The target is a winged helix-turn-helix transcriptional regulator from Hymenobacter, or possibly one domain of it.

Target sequence: MPVIPAEPTGVPVIDALAERIARRDQPRDTTDPRRFEPDRIRARIAEALRPLVPGRNSRGYGTMSHICYAFVEREASTTAQLAAAAGVQRIAAGHALGSLVRAGVLRWANVGTHRYYRLTRFGEDWLLALARCETPPAAPATGQ

Starting nanobody, numbered sequentially along the chain: EVQLVESGGGLVQAGGSLRLSCVASGITSGIHMMAWYRQPPGNERDWVATIGRLLIVYADSVKGRFTVSRDNAKNTLYLQMNSLEPEDTATYYCWDFRNKIWGQGTLVTVSS

The predicted pose of the binder on its target:
């Protein structure tokens, strides 16, 4: 049997198997105080990213979830700050940021020589719902 | 070095109120995601509330009675506790999720 990670990987068949194993003998406690800890919030973010940014591997969803999570605490961040938050090189952070902008979660503006990223209105509502263990809003349709 | 110091604990009658403070020193960018926990005598530490920029959540046992807030200019986290009951008796701790440190705690005793 392959080792099944405790955290969501972003690969649906692996995540579905891990979820089934985690609850086979123990129902989840919806009042678990750990549900608001950073690793738990990031796990929910990674799961919610699959319909918004399909076709990534688990590492990609991990990177994007760390980037999104940074905005639970920060209003705006540079690529360098977000790369550091995700523990990746700037190039990998740049690819993740492009995906999140395209998905409508983030936007950016230049301030001097630096690009600063912020949540969109959808991104804020989406991230807040996930942080609170609530159903996030659906992404707005492209061009609408 | 980041350091957390709680204060405001004491003896209070059931139905009374207290306001706890947690002052964070050594923080250069304001306080971040923080939590209150409590440890009843002889028991394990229980989560009470969490506050961040986007997030304010409470344990079911304290909803509607307790309010967490923060003053980023003073690097201070607050816990307003109303309608206190004897079961709220505990040492209250603040927790910093970023630096992964605890305060030393402040004792709250609610008498019937």
């Amino acid at each position: 049997m392959p080792v099944i990670p405790a955290e969501p990987t972003g690969v649906p068949v692996i995540d579905a198997l891990a979820e089934r194993i985690a609850r086979r003998d123990q129902p989840r406690d919806t009042t678990d105080p750990r549900r608001f800890e950073p690793d738990r919030i990031r796990a929910r973010i990674a799961e919610a990213l699959r319909p918004l940014v399909p076709g990534r591997n688990s590492r990609g969803y991990g990177t994007m979830s760390h980037i999104c999570y940074a905005f639970v605490e920060r209003e705006a961040s540079t690529t360098a700050q977000l790369a550091a938050a995700a523990g990746v090189q700037r190039i990998a952070a740049g690819h993740a940021l492009g995906s999140l902008v395209r998905a409508g979660v983030l936007r950016w503006a230049n301030v001097g020589t630096h690009r600063y990223y912020r949540l969109t209105r959808f991104g804020e509502d989406w991230l807040l719902a996930l942080a609170r263990c609530e159903t996030p809003p659906a992404a707005p349709a492209t061009g609408q | 070095e980041v350091q957390l110091v709680e204060s405001g604990g004491g003896l209070v009658q059931a139905g009374g109120s207290l306001r706890l403070s947690c002052v964070a020193s050594g923080i250069t960018s304001g306080i971040h995601m923080m939590a209150w926990y409590r440890q009843p005598p002889g028991n394990e530490r229980d989560w009470v509330a969490t506050i961040g920029r986007l997030l304010i959540v409470y344990a079911d046992s304290v909803k509607g009675r307790f309010t967490v807030s923060r003053d980023n200019a003073k690097n201070t986290l607050y816990l307003q506790m109303n309608s206190l009951e004897p079961e709220d008796t505990a040492t209250y701790y603040c927790w910093d999720f970023r630096n992964k440190i605890w305060g030393q705690g402040t004792l709250v005793t609610v008498s019937s």

All structures and outcomes here are computed predictions, and none has been tested in the lab.

The first mutant, Leu54Val in CDR2, ranks about level with the starting design, which remains the parent. Leu54 lies against the target's Val72 and Leu127 and makes a backbone hydrogen bond with Val72. Valine keeps only the nonpolar contact with Val72, so a shorter aliphatic side chain seems sufficient here.

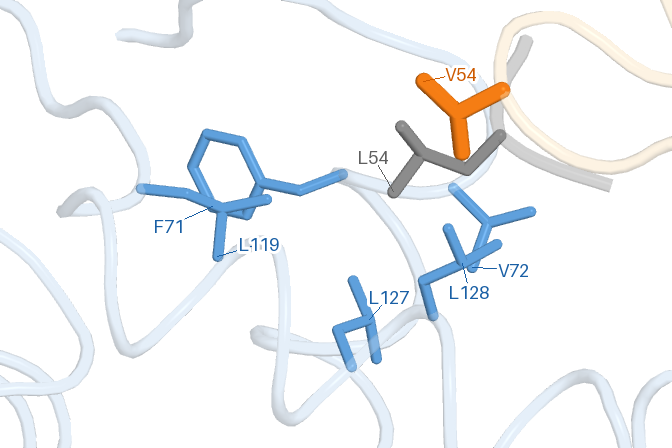
Leu54Val near the target's Val72 and Leu127, with the old side chain in gray, the new one in orange and target residues in blue. Throughout, dashed lines are the polar contacts of just the one model drawn; the text follows the consensus of the predictions, so the two can differ.

Ser29Asp in CDR1, together with Ile56Lys in CDR2, is predicted to stabilize the complex, and this mutant becomes the parent. Ser29 has no consistent partner, whereas Asp29 forms a salt bridge with the target's Arg74 as the binder repositions. Residue 56 only grazes the target's Arg132 before and after. The new charge pair is the likelier explanation, but the two mutations are not tested separately.

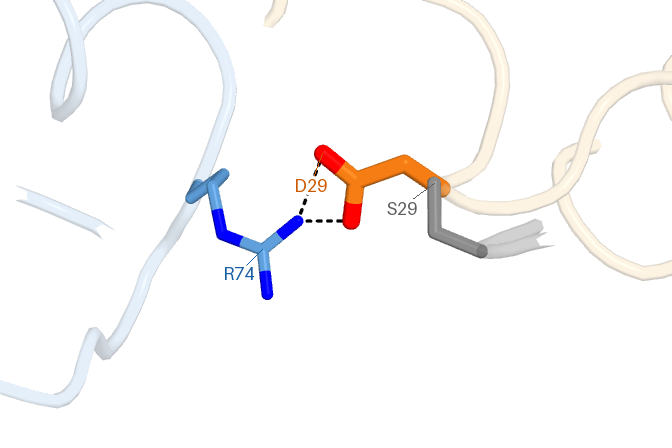
Ser29Asp with the target's Arg74.

Leu54Phe ranks far lower than the parent. The ring keeps contact with the target's Val72, where a backbone hydrogen bond also forms, but trades Leu127 for Leu119 and Glu124. The binder moves, losing its Asp29 salt bridge, the contact of framework Trp47 with the target's Pro33, and the hydrogen bond from Arg53 to the target's Phe71 backbone. A site that accepts leucine or valine apparently cannot fit a ring without disturbing the rest.

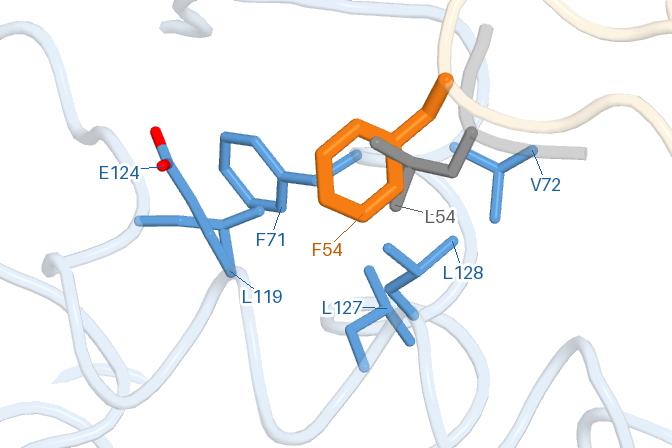
Leu54Phe among the target's Val72, Leu119, Glu124 and Leu127.

With Met33Asn in CDR1, the prediction is a strongly destabilized complex. Met33 rests against the target's Val72 and Glu73. Asparagine stays by Glu73 and hydrogen bonds to the target's Tyr69, but gives up Val72. In the shifted binder, Trp47 leaves the target's Pro33, and Leu55 exchanges the target's Arg132 for Leu128. A new hydrogen bond seems a poor substitute for methionine's long, flexible, nonpolar chain.

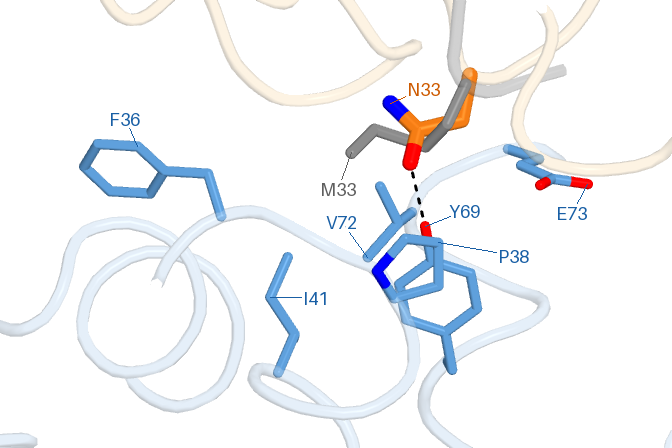
Met33Asn beside the target's Tyr69, Val72 and Glu73.

Arg53Lys in CDR2 ranks much worse, and the mutant cannot be placed reliably on the target. Arg53 hydrogen bonds to the backbone of the target's Phe71 and Arg74, pairs its own backbone with Val72, and lies along Glu73, Arg74 and Glu75, where a helix gives way to a loop. Lysine preserves the charge, so what matters is probably arginine's flat guanidinium group, which can donate hydrogen bonds in several directions.

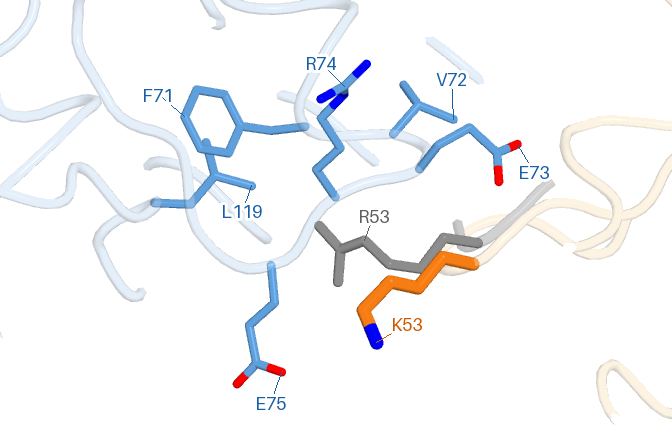
Arg53Lys at the target's stretch from Phe71 to Glu75.

Combining Arg53Leu with Ala59Gly, both in CDR2, also ranks far below the parent and leaves the binder's position uncertain. Leucine's side chain cannot make any of arginine's hydrogen bonds, while Ala59 has no regular target contact to lose. Given the lysine result, losing Arg53 could be enough, though glycine may also loosen the binder's backbone.

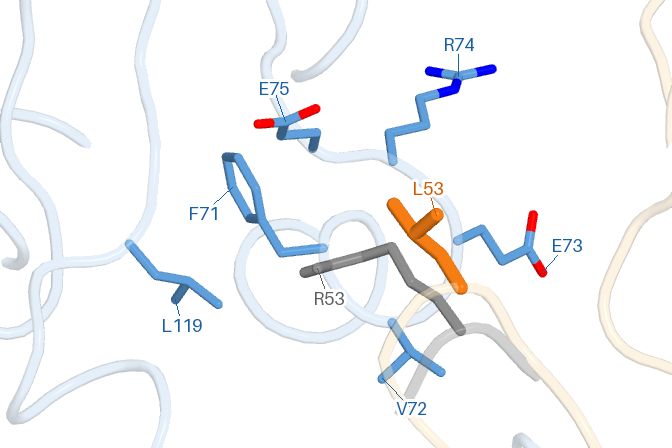
Arg53Leu with the target's Phe71, Val72, Glu73, Arg74 and Glu75.

The pair Asp29Ser and Leu54Ala is predicted to destabilize the complex greatly, with no dependable binding geometry. Serine removes the salt bridge to the target's Arg74, and alanine cuts back the side chain that reaches its Val72 and Leu127. Either loss could be responsible, or both.

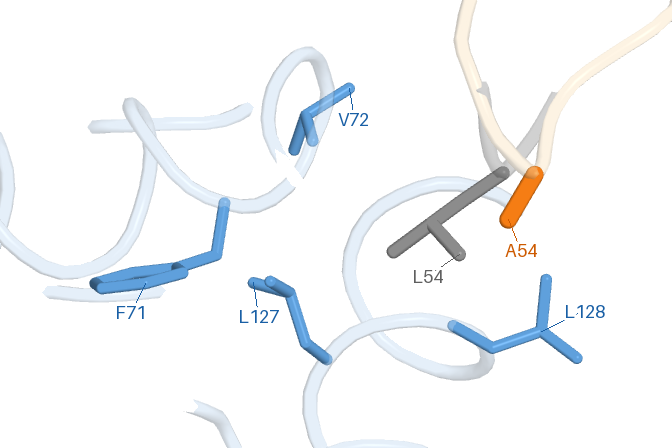
Leu54Ala overlaid on the parent's pose, near the target's Val72 and Leu127.

Gly52Arg in CDR2 ranks far lower, again without a convincing placement. Gly52 just brushes the target's Val72, right next to the binder's hydrogen-bonding Arg53. There is probably too little room at this spot for a long, charged side chain.

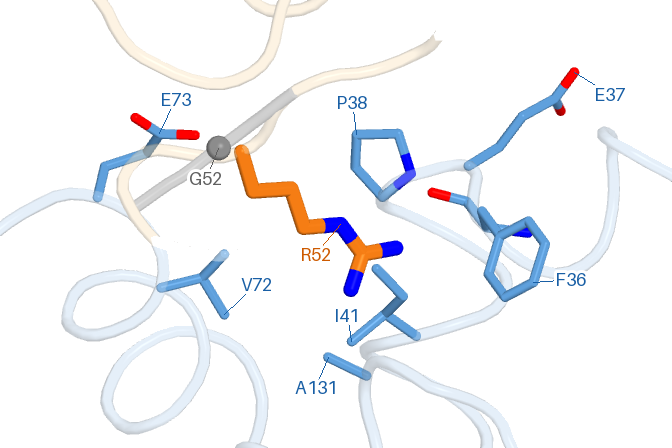
Gly52Arg overlaid on the parent's pose, with the target's Phe36, Ile41, Val72 and Glu73.

Met33Trp comes out much worse in the ranking, and no reliable complex emerges. Tryptophan is largely nonpolar, but its rigid double ring presumably cannot follow methionine into the space by the target's Val72 and Glu73. Shape appears to matter here as well as hydrophobicity.

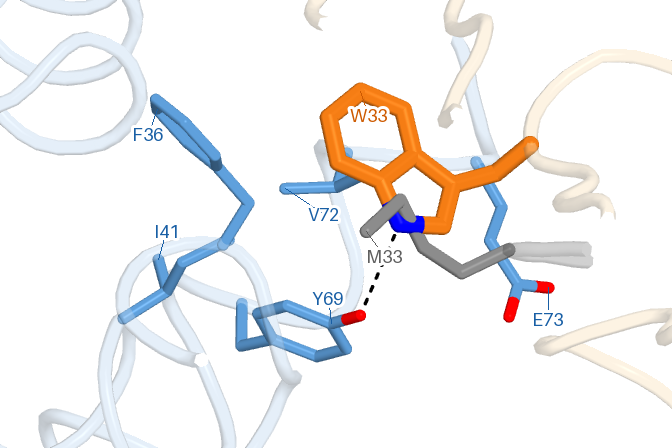
Met33Trp near the target's Tyr69, Val72 and Glu73.

For Met33Ser with Leu55Asp in CDR2, the ranking falls sharply and the docking is unresolved. Serine is much shorter than the methionine that meets the target's Val72 and Glu73. Aspartate puts a charge where Leu55 leans on the target's Ala131 and Arg132. Two nonpolar side chains disappear at once, so their effects cannot be separated.

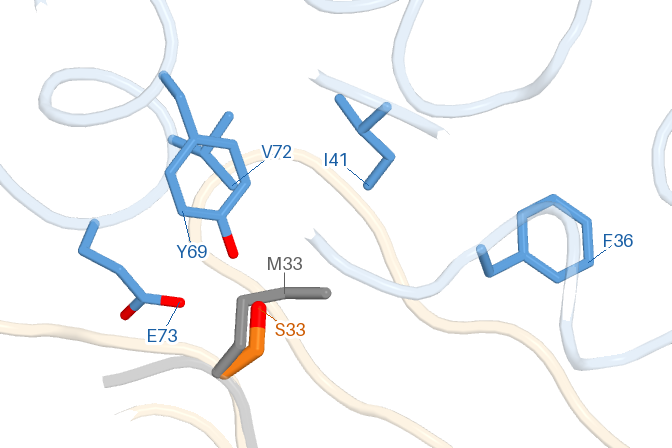
Met33Ser overlaid on the parent's pose, beside the target's Tyr69, Val72 and Glu73.

Ile31Leu in CDR1 ranks higher and is carried forward as the new parent. Ile31 makes no persistent contact, and Leu31 only skims the target's Glu73 after the binder readjusts. So little contact does not explain the gain, which may come from how the loop sits.

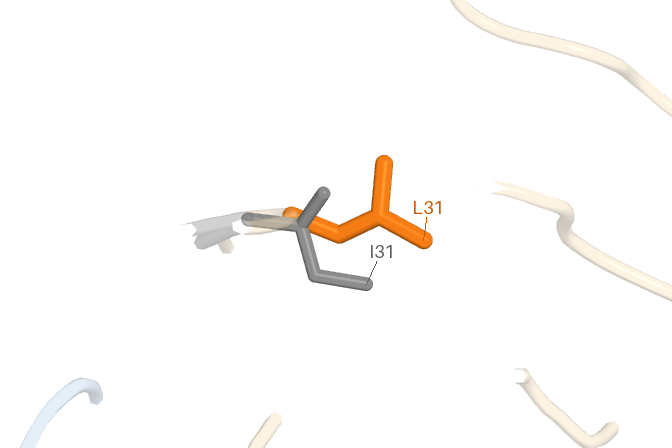
Ile31Leu, with no target residue close enough to be drawn.

Leu31Lys is predicted to destabilize the complex. Where leucine grazes the target's Glu73, lysine lightly touches Val72, Glu73 and Glu75, without forming a salt bridge to either glutamate. The binder moves, Asp29 loses the target's Arg74, and Leu55 loses a contact it has in this parent with the target's Phe36. Those losses may outweigh any attraction to the nearby acids.

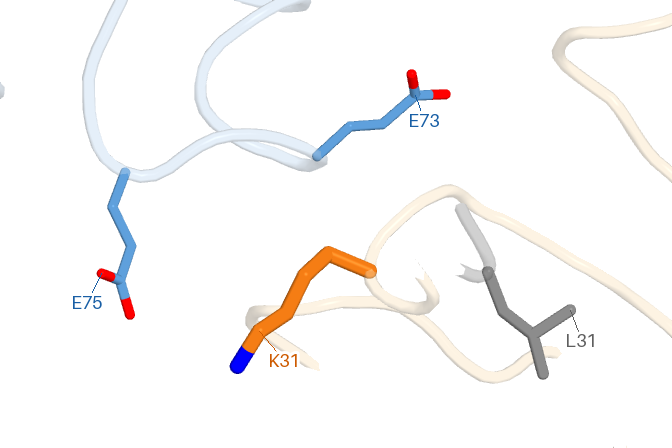
Leu31Lys with the target's Glu73 and Glu75, with the parent overlaid on the mutant's pose.

The CDR1 mutant His32Gly ranks better and takes over as the parent. His32 lies against the target's Glu73, which glycine hardly reaches. The binder settles differently, and Arg98 in CDR3 regains the salt bridge to Glu73 that it has in the starting design. Removing the ring may give Arg98 access, though that need not be why the ranking rises.

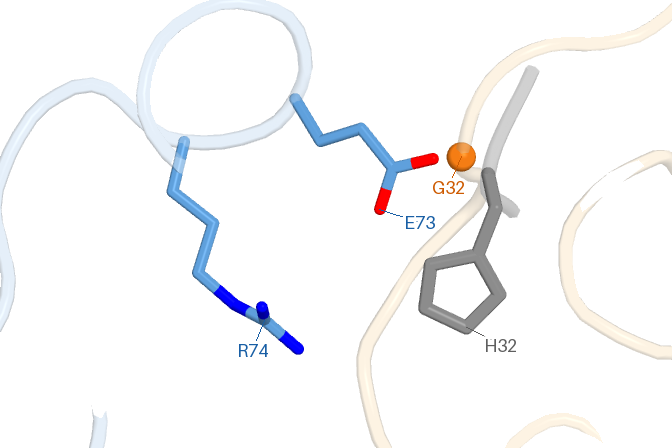
His32Gly next to the target's Glu73 and Arg74.

Met33Thr is predicted to be heavily destabilizing. Threonine keeps methionine's backbone hydrogen bond to the target's Glu73 and adds another to that residue, but loses the contact with Val72. Binder Arg98 also ends up farther from the like-charged target Arg74, yet the mutant still suffers. As with asparagine, polar bonding does not seem to replace methionine's nonpolar reach.

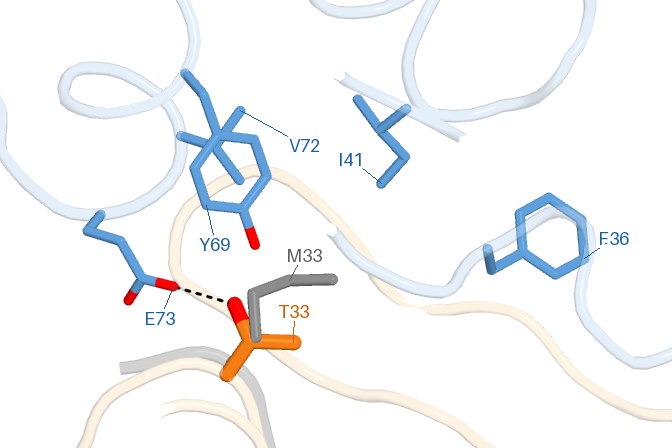
Met33Thr beside the target's Tyr69, Val72 and Glu73.

Gly52Ala is predicted to stabilize the complex and joins the parent. Gly52 has no lasting contact at this stage, while alanine's methyl group sits against the target's Val72. Binder Met33 moves from Val72 to the target's Pro38 and Tyr69, and Leu54 gains a backbone hydrogen bond with Val72. Together with the arginine result, this suggests a small gap that a methyl fills well.

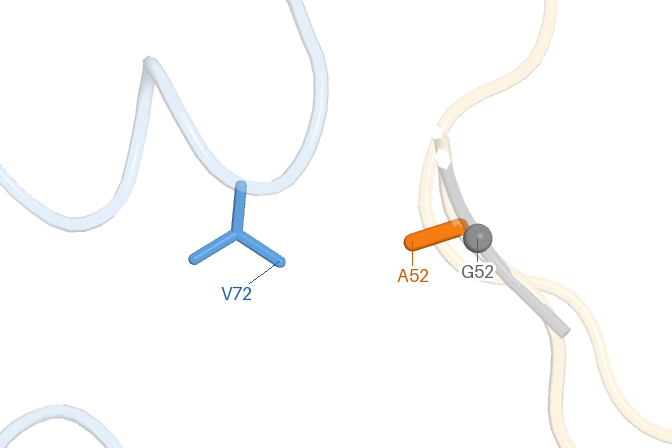
Gly52Ala with the target's Val72.

Leu55Glu ranks far worse than the parent. Leucine covers the target's Ala131 and Arg132, but glutamate contacts Leu128 instead and makes no salt bridge with Arg132. As the binder shifts, Met33 swaps the target's Pro38 for Phe36 and Ile41. This helical surface seems to favor nonpolar contact despite its arginine, which also fits the mutant containing Leu55Asp.

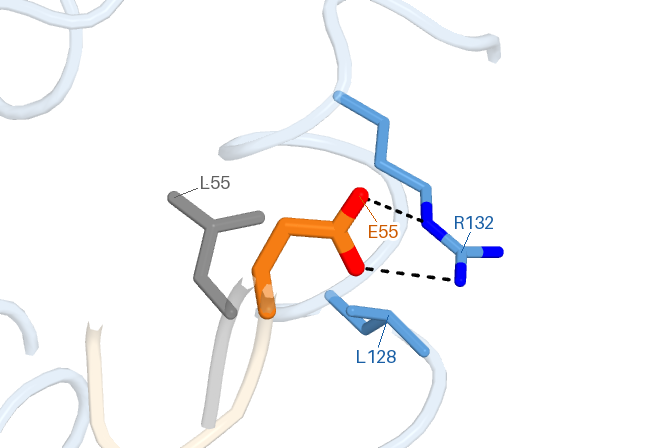
Leu55Glu near the target's Leu128 and Arg132, with the parent overlaid on the mutant's pose.

Gly32His leaves the ranking essentially unchanged, so the parent keeps glycine. The restored histidine lies against the target's Glu73 and hydrogen bonds to its Arg74, while binder Arg98 loses its salt bridge to Glu73. These interactions may offset each other, and glycine's earlier advantage is not apparent now that Ala52 is present.

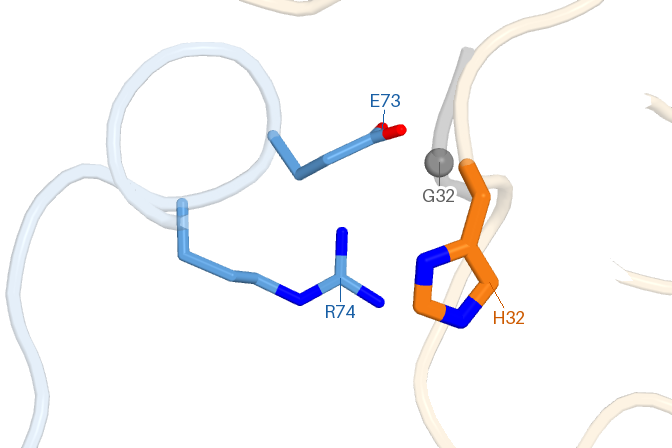
Gly32His next to the target's Glu73 and Arg74.

The best design carries Ser29Asp, Ile31Leu, His32Gly, Gly52Ala and Ile56Lys. It ranks far higher than the start, and its interface is predicted with confidence.

Final sequence: EVQLVESGGGLVQAGGSLRLSCVASGITDGLGMMAWYRQPPGNERDWVATIARLLKVYADSVKGRFTVSRDNAKNTLYLQMNSLEPEDTATYYCWDFRNKIWGQGTLVTVSS

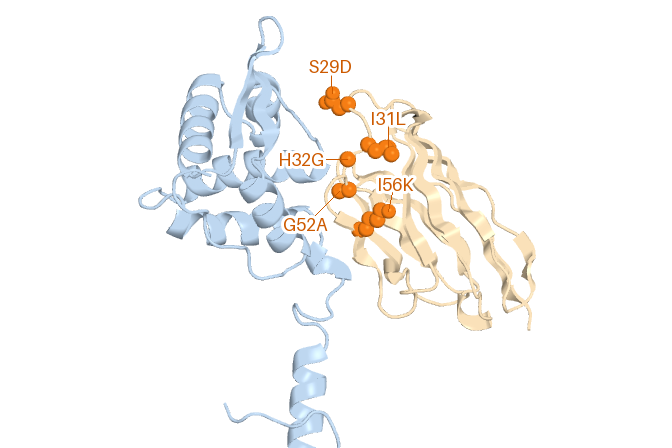
The final complex, with the target in pale blue, the binder in pale orange and the side chains that differ from the start as orange spheres.

The predictions favor a binder built around the target's stretch from Phe71 to Glu75. That means arginine at binder position 53 to hydrogen bond to the backbone, alanine at 52 against Val72, and leucine at 54 reaching Val72, Leu127 and Leu128, with valine tolerated in the starting design. Methionine is preferred at 33, where it meets the target's Pro38 and Tyr69, and leucine at 55, over Ala131 and Arg132.

Around that core, the favored design pairs Asp29 with the target's Arg74 and Arg98 with its Glu73, while Lys56 makes a backbone-mediated hydrogen bond with Arg132. Leucine does best of the residues tried at 31, and 32 finally accepts glycine or histidine. Binder Trp47, Val57 and Phe97 cover the target's Pro33, Phe36, Glu37 and Pro38, though none is varied here.

The predictions argue against bulky side chains at 33, 52 or 54, short polar ones at 33, and replacing Arg53, even with lysine. They also disfavor lysine at 31 and an acid at 55, despite the opposite charges nearby on the target.